Antibody Fv design against a HigA family antidote protein

The target is an addiction module antidote protein of the HigA family from Pararobbsia silviterrae, and the binder is an antibody Fv. All structures and binding effects described here are computed, not measured in the laboratory.

Target sequence: MANSEFIHPGVIVRQHCLERFNLSVTEAAAALGVSRQALTNLLGGKASISPEMALRLDKAFGGGAETWLQRQLLHDLAKARLRLNELNGVRMVTEQQSSLF

Starting Fv: VH: EVQLVESGGGLVQPGGSLRLSCAASGYTVRNAADHWVRQAPGKGLEWVGMIVPAFGVKRFNPNFKDRFTISADTSKNTAYLQMNSLRAEDTAVYYCATQLRRSPYIDYWGQGTLVTVSS VL: DIQMTQSPSSLSASVGDRVTITCKSSQSLLYELFNKNALAWYQQKPGKAPKLLIYWASTLQSGVPSRFSGSGSGTDFTLTISSLQPEDFATYYCQQFKSRHLTFGQGTKVEIK

Here is the predicted structure of the unmutated complex.
């Protein structure tokens, strides 16, 4: 049942950056050049990976900035798709065949 | 051209101690994750532990609790495995192996050094 | 800890045969950051260190002949040698690198004839 797109990217940051190197939150925050609280929020799912954070994660721990942003994007989209069934009034827009110059 | 050369193996009596060395070239020990892996005669591979000197990080297989320690001397580009209270079951070839900073898997292995624990 | 189980423990085959070795993990090896399975295959010849053949379950290491291939996902993985050569006489190990405590399969010895 687990789907990696539903896992908040903070879990992935914990796995790849902290657990792999057995770092405390304080040590990992120092490596990223961010406050302990900023990293705690990311790890706890209260903050997203920004483009700047993705660059910091890549530089300190690898993985590629684009890959980090993709994990965030997929999580956000998966979450939004769960809510799509509750959205009303959305219609497909089609190109009109009769559009003449 | 990454190379890892283990040394310091030999014959030791039960209860004895031995320090293994892993001299590295082609990369900087400070920036890598250096592992020790052992293989008993006719048996498979067993992870012993690792060190990441840049972060001051060490991790061990719980089976070796308190008997083995891992260290590094970054000025000599060398990692060490200190083994104490040796038992016959510790008889094995000991390999050092490295995980370069960006790789989540082991990239390179040394040739191994034999440790024999026997009366 | 993630337990790794290989089968068979040994096999004999002729030059030119297709050889298949399986590896099963006690937990999924999906590494979420890369959306790939954190499994490697090593070849070890007598008296020599292990040599990396395949990582990320299916990615061939540089310099490894194309007759080697890896497949599988989640908990079930396979190493295939499509046409066995005399130099492929060795013991093969799978290894997970998802968890902090690296673990290996017990090995599969491949004997030629």
């Amino acid at each position: 049942m687990a789907n990696s797109e539903f896992i908040h990217p903070g879990v992935i940051v914990r796995q790849h950056c902290l657990e792999r190197f057995n770092l405390s939150v304080t040590e990992a925050a120092a490596a990223l050049g961010v406050s302990r609280q900023a990293l705690t929020n990311l790890l706890g799912g209260k903050a997203s990976i920004s483009p700047e954070m993705a660059l910091r994660l890549d530089k300190a721990f690898g993985g590629g900035a684009e890959t980090w942003l993709q994990r965030q994007l997929l999580h956000d989209l998966a979450k939004a798709r769960l809510r799509l069934n509750e959205l009303n009034g959305v219609r497909m827009v089609t190109e009109q065949q009769s559009s003449l110059f | 051209e990454v190379q890892l050369v283990e040394s310091g193996g030999g014959l030791v009596q039960p209860g004895g101690s031995l320090r293994l060395s892993c001299a590295a070239s082609g990369y900087t020990v400070r920036n890598a994750a250096d592992h020790w892996v052992r293989q008993a005669p006719g048996k498979g591979l067993e992870w012993v532990g690792m060190i990441v000197p840049a972060f001051g990080v060490k991790r061990f297989n719980p089976n070796f609790k308190d008997r083995f320690t891992i260290s590094a001397d970054t000025s000599k580009n060398t990692a060490y495995l200190q083994m104490n209270s040796l038992r016959a079951e510790d008889t094995a070839v000991y390999y050092c192996a490295t995980q370069l900073r960006r790789s989540p898997y082991i990239d390179y292995w040394g040739q191994g050094t034999l440790v024999t624990v026997s009366s | 800890d993630i337990q790794m189980t290989q089968s068979p423990s040994s096999l004999s085959a002729s030059v030119g045969d297709r050889v298949t070795i399986t590896c099963k993990s006690s937990q999924s090896l999906l590494y979420e950051l890369f959306n790939k399975n954190a499994l490697a295959w090593y070849q070890q010849k007598p008296g020599k260190a292990p040599k990396l053949l395949i990582y990320w379950a299916s990615t061939l290491q540089s310099g490894v002949p194309s007759r080697f291939s890896g497949s599988g996902s989640g908990t079930d993985f396979t190493l295939t040698i499509s046409s066995l050569q005399p130099e492929d006489f060795a013991t093969y190990y799978c290894q997970q690198f998802k968890s902090r405590h690296l673990t290996f399969g017990q090995g599969t010895k491949v004997e030629i004839k």

The site spans the helical stretch from Ile12 to Phe21, the loop after it, and the helices and loop between Asp58 and Arg71. Binder residues are marked HC (heavy chain) or LC (light chain), and unmarked residues are the target's. Numbering is sequential along each chain and follows no antibody scheme. Each step modifies the parent, the best design so far.

1. HC p.Arg101Ile replaces a CDR-H3 arginine that only grazes Arg20. Bearing this substitution, the binder is predicted to bind more strongly, and it becomes the parent. HC Ile101 packs against Phe21 and makes a backbone hydrogen bond to Arg20. HC Arg102 gains contacts with Lys59 and Gly62, and LC Leu33 a backbone hydrogen bond to Arg71. A hydrophobic side chain probably suits the Phe21 ring better than a positive charge next to Arg20 does.

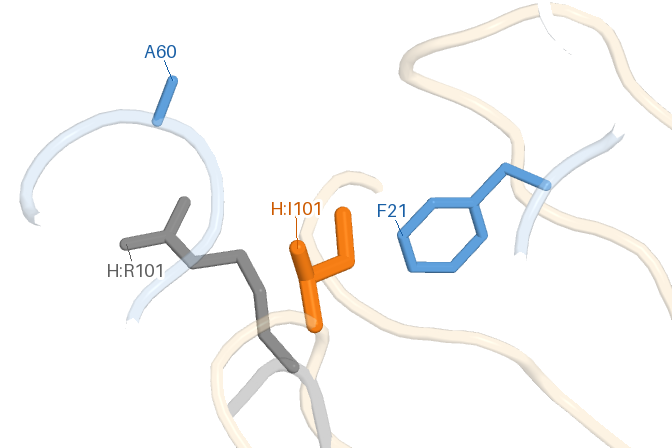
HC p.Arg101Ile beside Phe21 and Ala60, with the old side chain gray, the new one orange and target residues blue. Each close-up shows one of several predicted models, with close polar atoms joined by dashes; only those that persist from model to model count as bonds in the text.

2. LC p.Arg100Pro changes a CDR-L3 residue that lies against Arg20. The variant's affinity is estimated to be higher than the parent's, so the mutation is kept. Proline preserves the contact, and HC Arg59 gains a hydrogen bond to the Glu19 backbone. Proline may help by stiffening the loop while removing a like charge near Arg20.

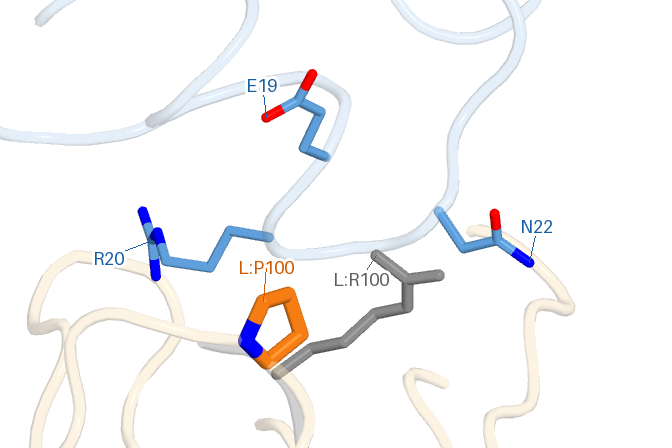
LC p.Arg100Pro with Glu19, Arg20 and Asn22.

3. HC p.Arg102Met is paired with LC p.Tyr31Arg. HC Arg102, in CDR-H3, forms a salt bridge with Asp58, hydrogen-bonds to the Asp58 and Lys59 backbones and packs on Gly62. LC Tyr31, in CDR-L1, packs against His16 and hydrogen-bonds to it. Predicted effect on affinity: strongly detrimental, and the parent stays. The variant has no reliable pose, so its contacts cannot be read, and this step cannot separate the two mutations.

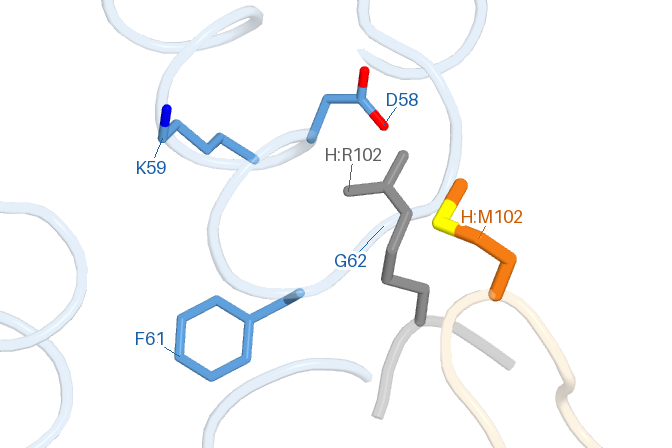
HC p.Arg102Met laid onto the parent's pose, with Asp58, Lys59, Phe61 and Gly62.

4. HC p.Phe55Leu accompanies HC p.Arg102Asn. In CDR-H2, HC Phe55 touches Phe21, Leu23, Ala31 and Phe61, while HC Arg102 holds Asp58, Lys59 and Gly62. Once both are made, the binder is expected to grip more loosely, so neither is kept. The leucine retains only Phe21 and Leu23, the asparagine just brushes Phe61 and Gly62, and HC Ser103 loses its backbone hydrogen bond to Arg20. Any of these losses could contribute.

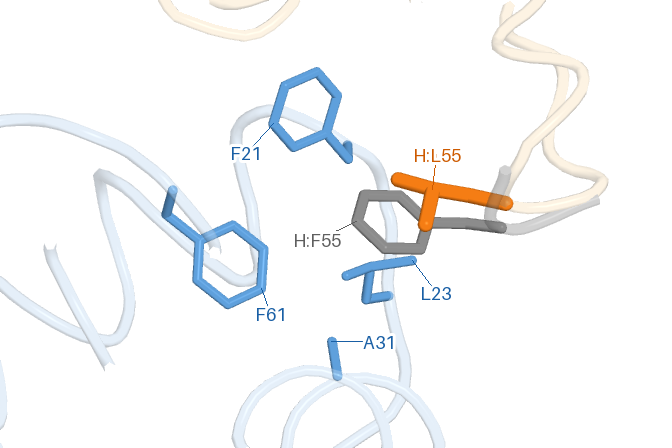
HC p.Phe55Leu with Phe21, Leu23, Ala31 and Phe61.

5. LC p.Tyr31Leu alters the tyrosine that packs on and hydrogen-bonds to His16. Modeling suggests that the binder loses a great deal of affinity, and the parent stands. The leucine rests on Gln15 instead. New contacts appear elsewhere, but the HC Arg59 bond to Glu19 and the HC Ser103 bond to Arg20 disappear. Leucine has neither ring nor hydroxyl, which suggests that the tyrosine's pairing with His16 helps position the whole Fv.

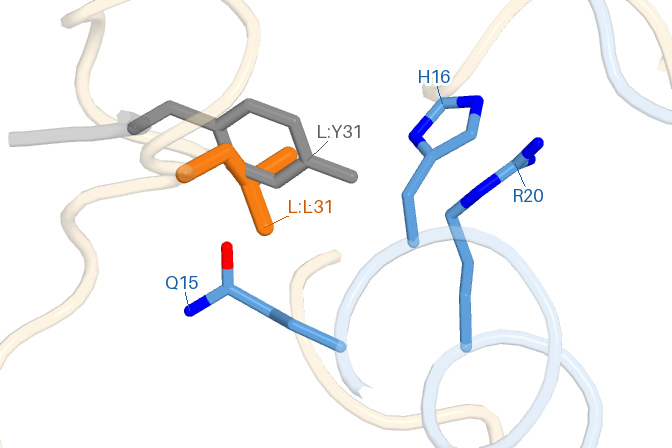
LC p.Tyr31Leu with Gln15, His16 and Arg20.

6. LC p.Leu33Phe enlarges a CDR-L1 residue seated among Ile12, His16, Thr67 and Trp68. Should it be adopted, the target is predicted to be held more weakly, so leucine stays. Phenylalanine keeps those neighbors and also reaches Gly63 and Arg71, but HC Arg59 and HC Arg102 lose their hydrogen bonds to the Glu19 and Lys59 backbones. The bulkier ring may shift the Fv at the heavy chain's expense.

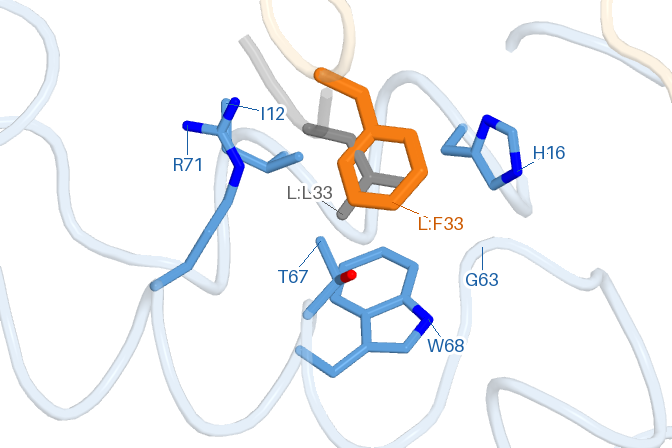
LC p.Leu33Phe with Ile12, His16, Gly63, Thr67, Trp68 and Arg71.

7. HC p.Val52Leu and HC p.Val57Ala both lie in CDR-H2, where the first valine touches Phe21 and the second Asn22 and Leu23. Bearing these substitutions, the binder is predicted to bind more strongly, and both are carried forward. HC Leu52 stays on Phe21, while HC Ala57 makes only glancing contact. HC Ala33 and HC Met50 now meet Phe21, and HC Phe55 trades Phe21 and Phe61 for Glu27. Repacking around Phe21 may explain the gain, though neither mutation can be credited alone.

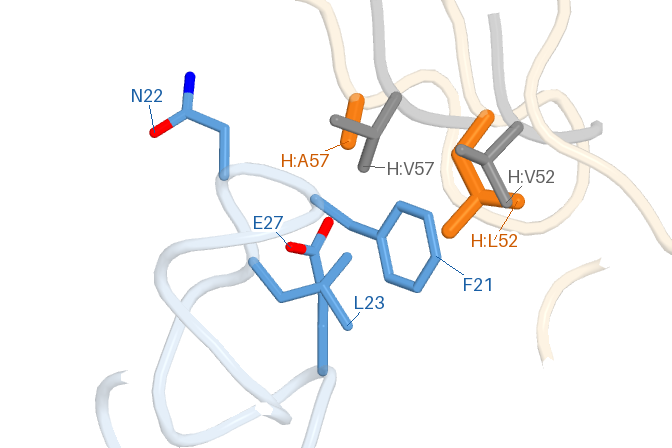
HC p.Val52Leu and HC p.Val57Ala with Phe21, Asn22, Leu23 and Glu27.

8. HC p.Ala33Tyr changes a small CDR-H1 residue lying against Phe21. The variant's affinity is estimated to be lower than the parent's, and it is set aside. Tyrosine touches Phe21 and Arg20 and hydrogen-bonds to the latter. However, HC Met50 leaves Phe21, HC Phe55 moves from Glu27 back to Phe21, and HC Arg102 comes off Gly62. The ring probably crowds a space that is already well filled.

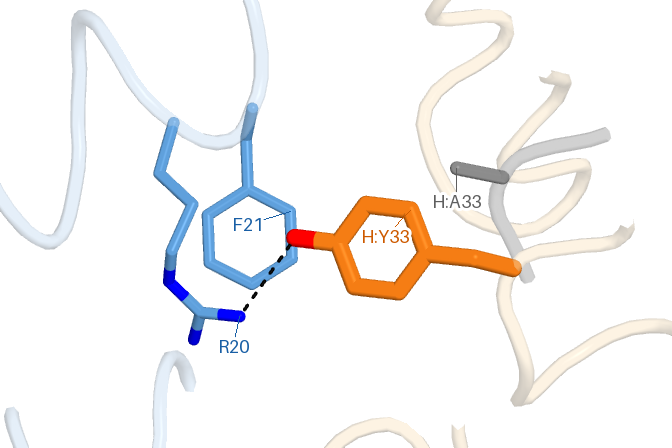
HC p.Ala33Tyr with Arg20 and Phe21.

9. LC p.Glu32Ser shortens a CDR-L1 residue that touches Ile7 and Ile12. Effect on affinity: none expected, and the parent is retained. Serine keeps only the Ile12 contact. With nonpolar partners here, the glutamate's charge and reach appear to add little.

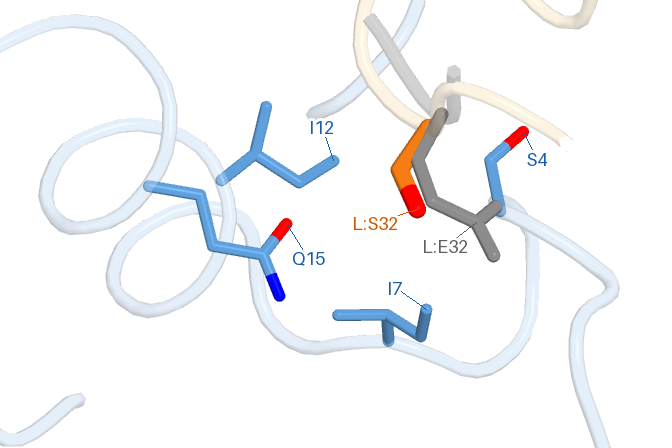
LC p.Glu32Ser with Ser4, Ile7, Ile12 and Gln15.

10. LC p.Pro100Glu replaces the proline resting on Arg20. Once it is made, the binder is expected to grip more loosely than the parent, so proline remains. Glutamate touches Glu19 and Arg20 without forming a salt bridge, and LC Glu32 gains a backbone hydrogen bond to Arg71. Losing proline's rigidity is a plausible cost, as is placing an acid near Glu19.

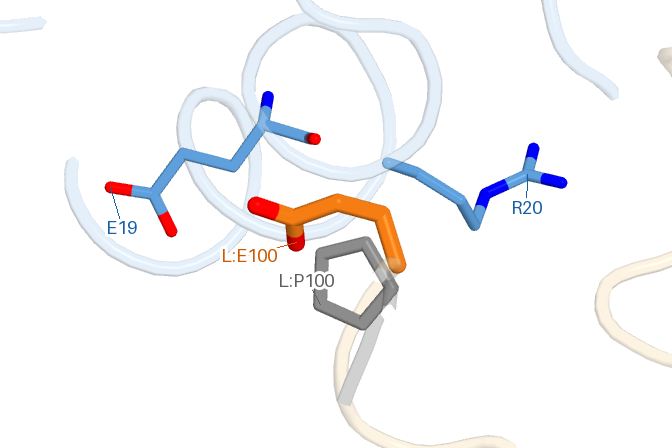
LC p.Pro100Glu with Glu19 and Arg20.

11. HC p.Arg102Gly removes the side chain that engages Asp58, Lys59 and Gly62. Modeling suggests that the binder retains its affinity, and the parent is unchanged. Glycine merely skims His16, Phe61 and Gly62. The salt bridge thus seems dispensable, perhaps because exposed charge pairs gain little over contact with water. Its loss alone is unlikely to explain steps 3 and 4.

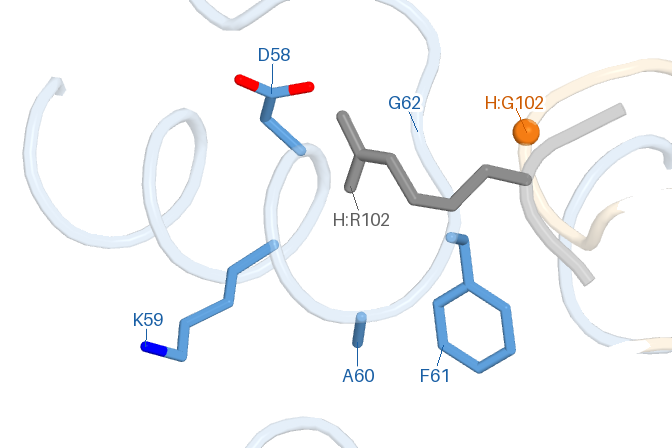
HC p.Arg102Gly with Asp58, Lys59, Ala60, Phe61 and Gly62.

12. LC p.Pro100Leu again changes the proline against Arg20. Should it be adopted, the target is predicted to be held more weakly, so it is dropped. Leucine reaches both Arg20 and Phe21, but HC Ser103 loses its backbone hydrogen bond to Arg20. Since arginine, glutamate and leucine all trail proline, its compact, constrained shape probably matters more than charge or hydrophobicity.

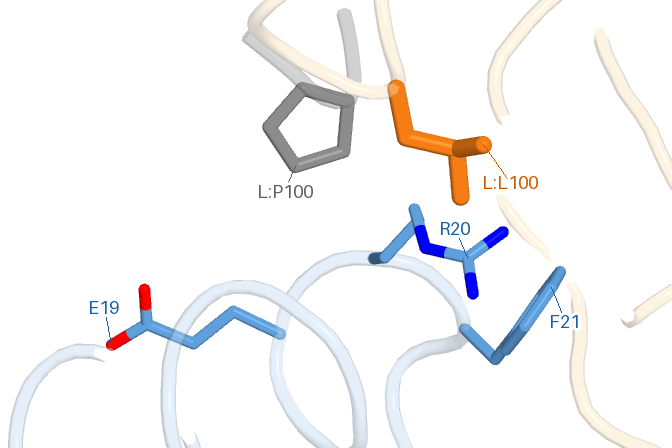
LC p.Pro100Leu with Glu19, Arg20 and Phe21.

13. HC p.Arg59Tyr is combined with HC p.Gln99Ser. The CDR-H2 arginine hydrogen-bonds to the Glu19 backbone and lies on Asn22, and the CDR-H3 glutamine touches Phe21. Bearing these substitutions, the binder is predicted to bind less strongly, and neither is kept. Tyrosine preserves the arginine's contacts and adds a hydrogen bond to the Asn22 backbone, while serine makes no lasting contact. HC Ala33 and HC Met50 leave Phe21 as HC Phe55 returns to it. Poorer packing there may be responsible, but neither mutation is tested alone.

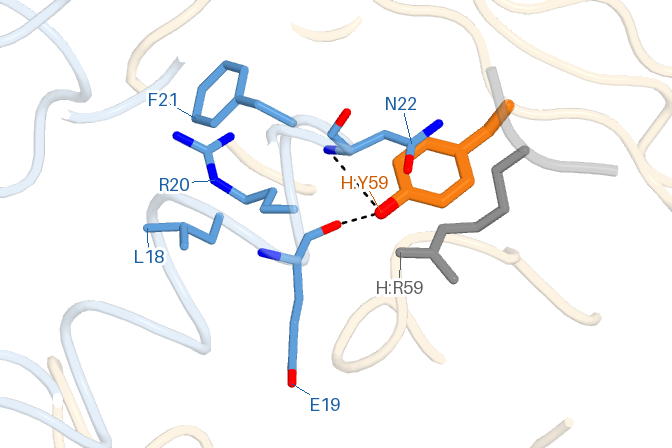
HC p.Arg59Tyr with Leu18, Glu19, Arg20, Phe21 and Asn22.

14. HC p.Phe55Ser replaces the ring that now rests on Leu23 and Glu27. The variant's affinity is estimated to be close to the parent's, and the parent stays. Serine hardly reaches either residue. In this parent the ring has already left Phe21, and its remaining contacts seem to contribute little.

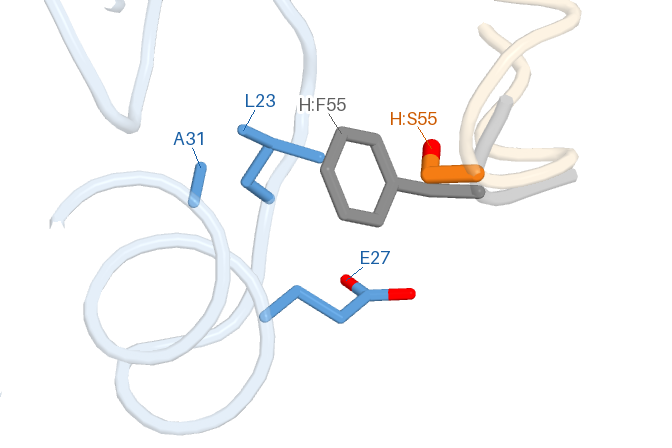
HC p.Phe55Ser with Leu23, Glu27 and Ala31.

15. HC p.Ser103Gly comes with LC p.Tyr31Asn. The CDR-H3 serine makes a backbone hydrogen bond to Arg20, and the tyrosine pairs with His16. Predicted effect on affinity: strongly detrimental, and both are discarded. No dependable pose emerges. Losing the tyrosine could suffice, given step 5, although the glycine may also contribute.

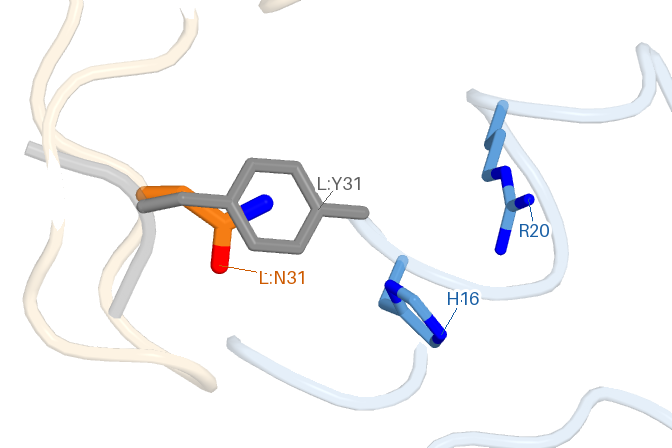
LC p.Tyr31Asn with His16 and Arg20.

The best design is the product of step 7, carrying HC p.Val52Leu, HC p.Val57Ala, HC p.Arg101Ile and LC p.Arg100Pro. It is predicted to bind far better than the starting Fv, and its interface is modeled with confidence.

Final Fv: VH: EVQLVESGGGLVQPGGSLRLSCAASGYTVRNAADHWVRQAPGKGLEWVGMILPAFGAKRFNPNFKDRFTISADTSKNTAYLQMNSLRAEDTAVYYCATQLIRSPYIDYWGQGTLVTVSS VL: DIQMTQSPSSLSASVGDRVTITCKSSQSLLYELFNKNALAWYQQKPGKAPKLLIYWASTLQSGVPSRFSGSGSGTDFTLTISSLQPEDFATYYCQQFKSPHLTFGQGTKVEIK

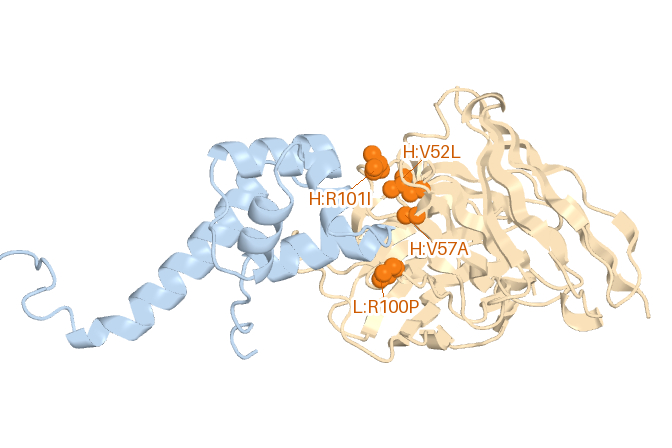
The final complex, with the target pale blue, the binder pale orange and side chains that differ from the start as orange spheres.

The predictions favor a binder that surrounds Phe21 with closely fitted, mostly nonpolar side chains: HC Ala33, HC Met50, HC Leu52, HC Gln99 and HC Ile101. They also favor tyrosine at LC 31 against His16, leucine at LC 33 between Ile12 and Trp68, and proline at LC 100 against Arg20. Hydrogen bonds from HC Arg59 to Glu19 and from HC Ser103 to Arg20 appear worth preserving, as several poorer variants lose one or both. HC 55, HC 102 and LC 32 each tolerate a small residue when changed singly. The models disfavor replacing LC Tyr31 or LC Pro100 and placing aromatic bulk at HC 33 or LC 33, where added local contacts come with losses elsewhere.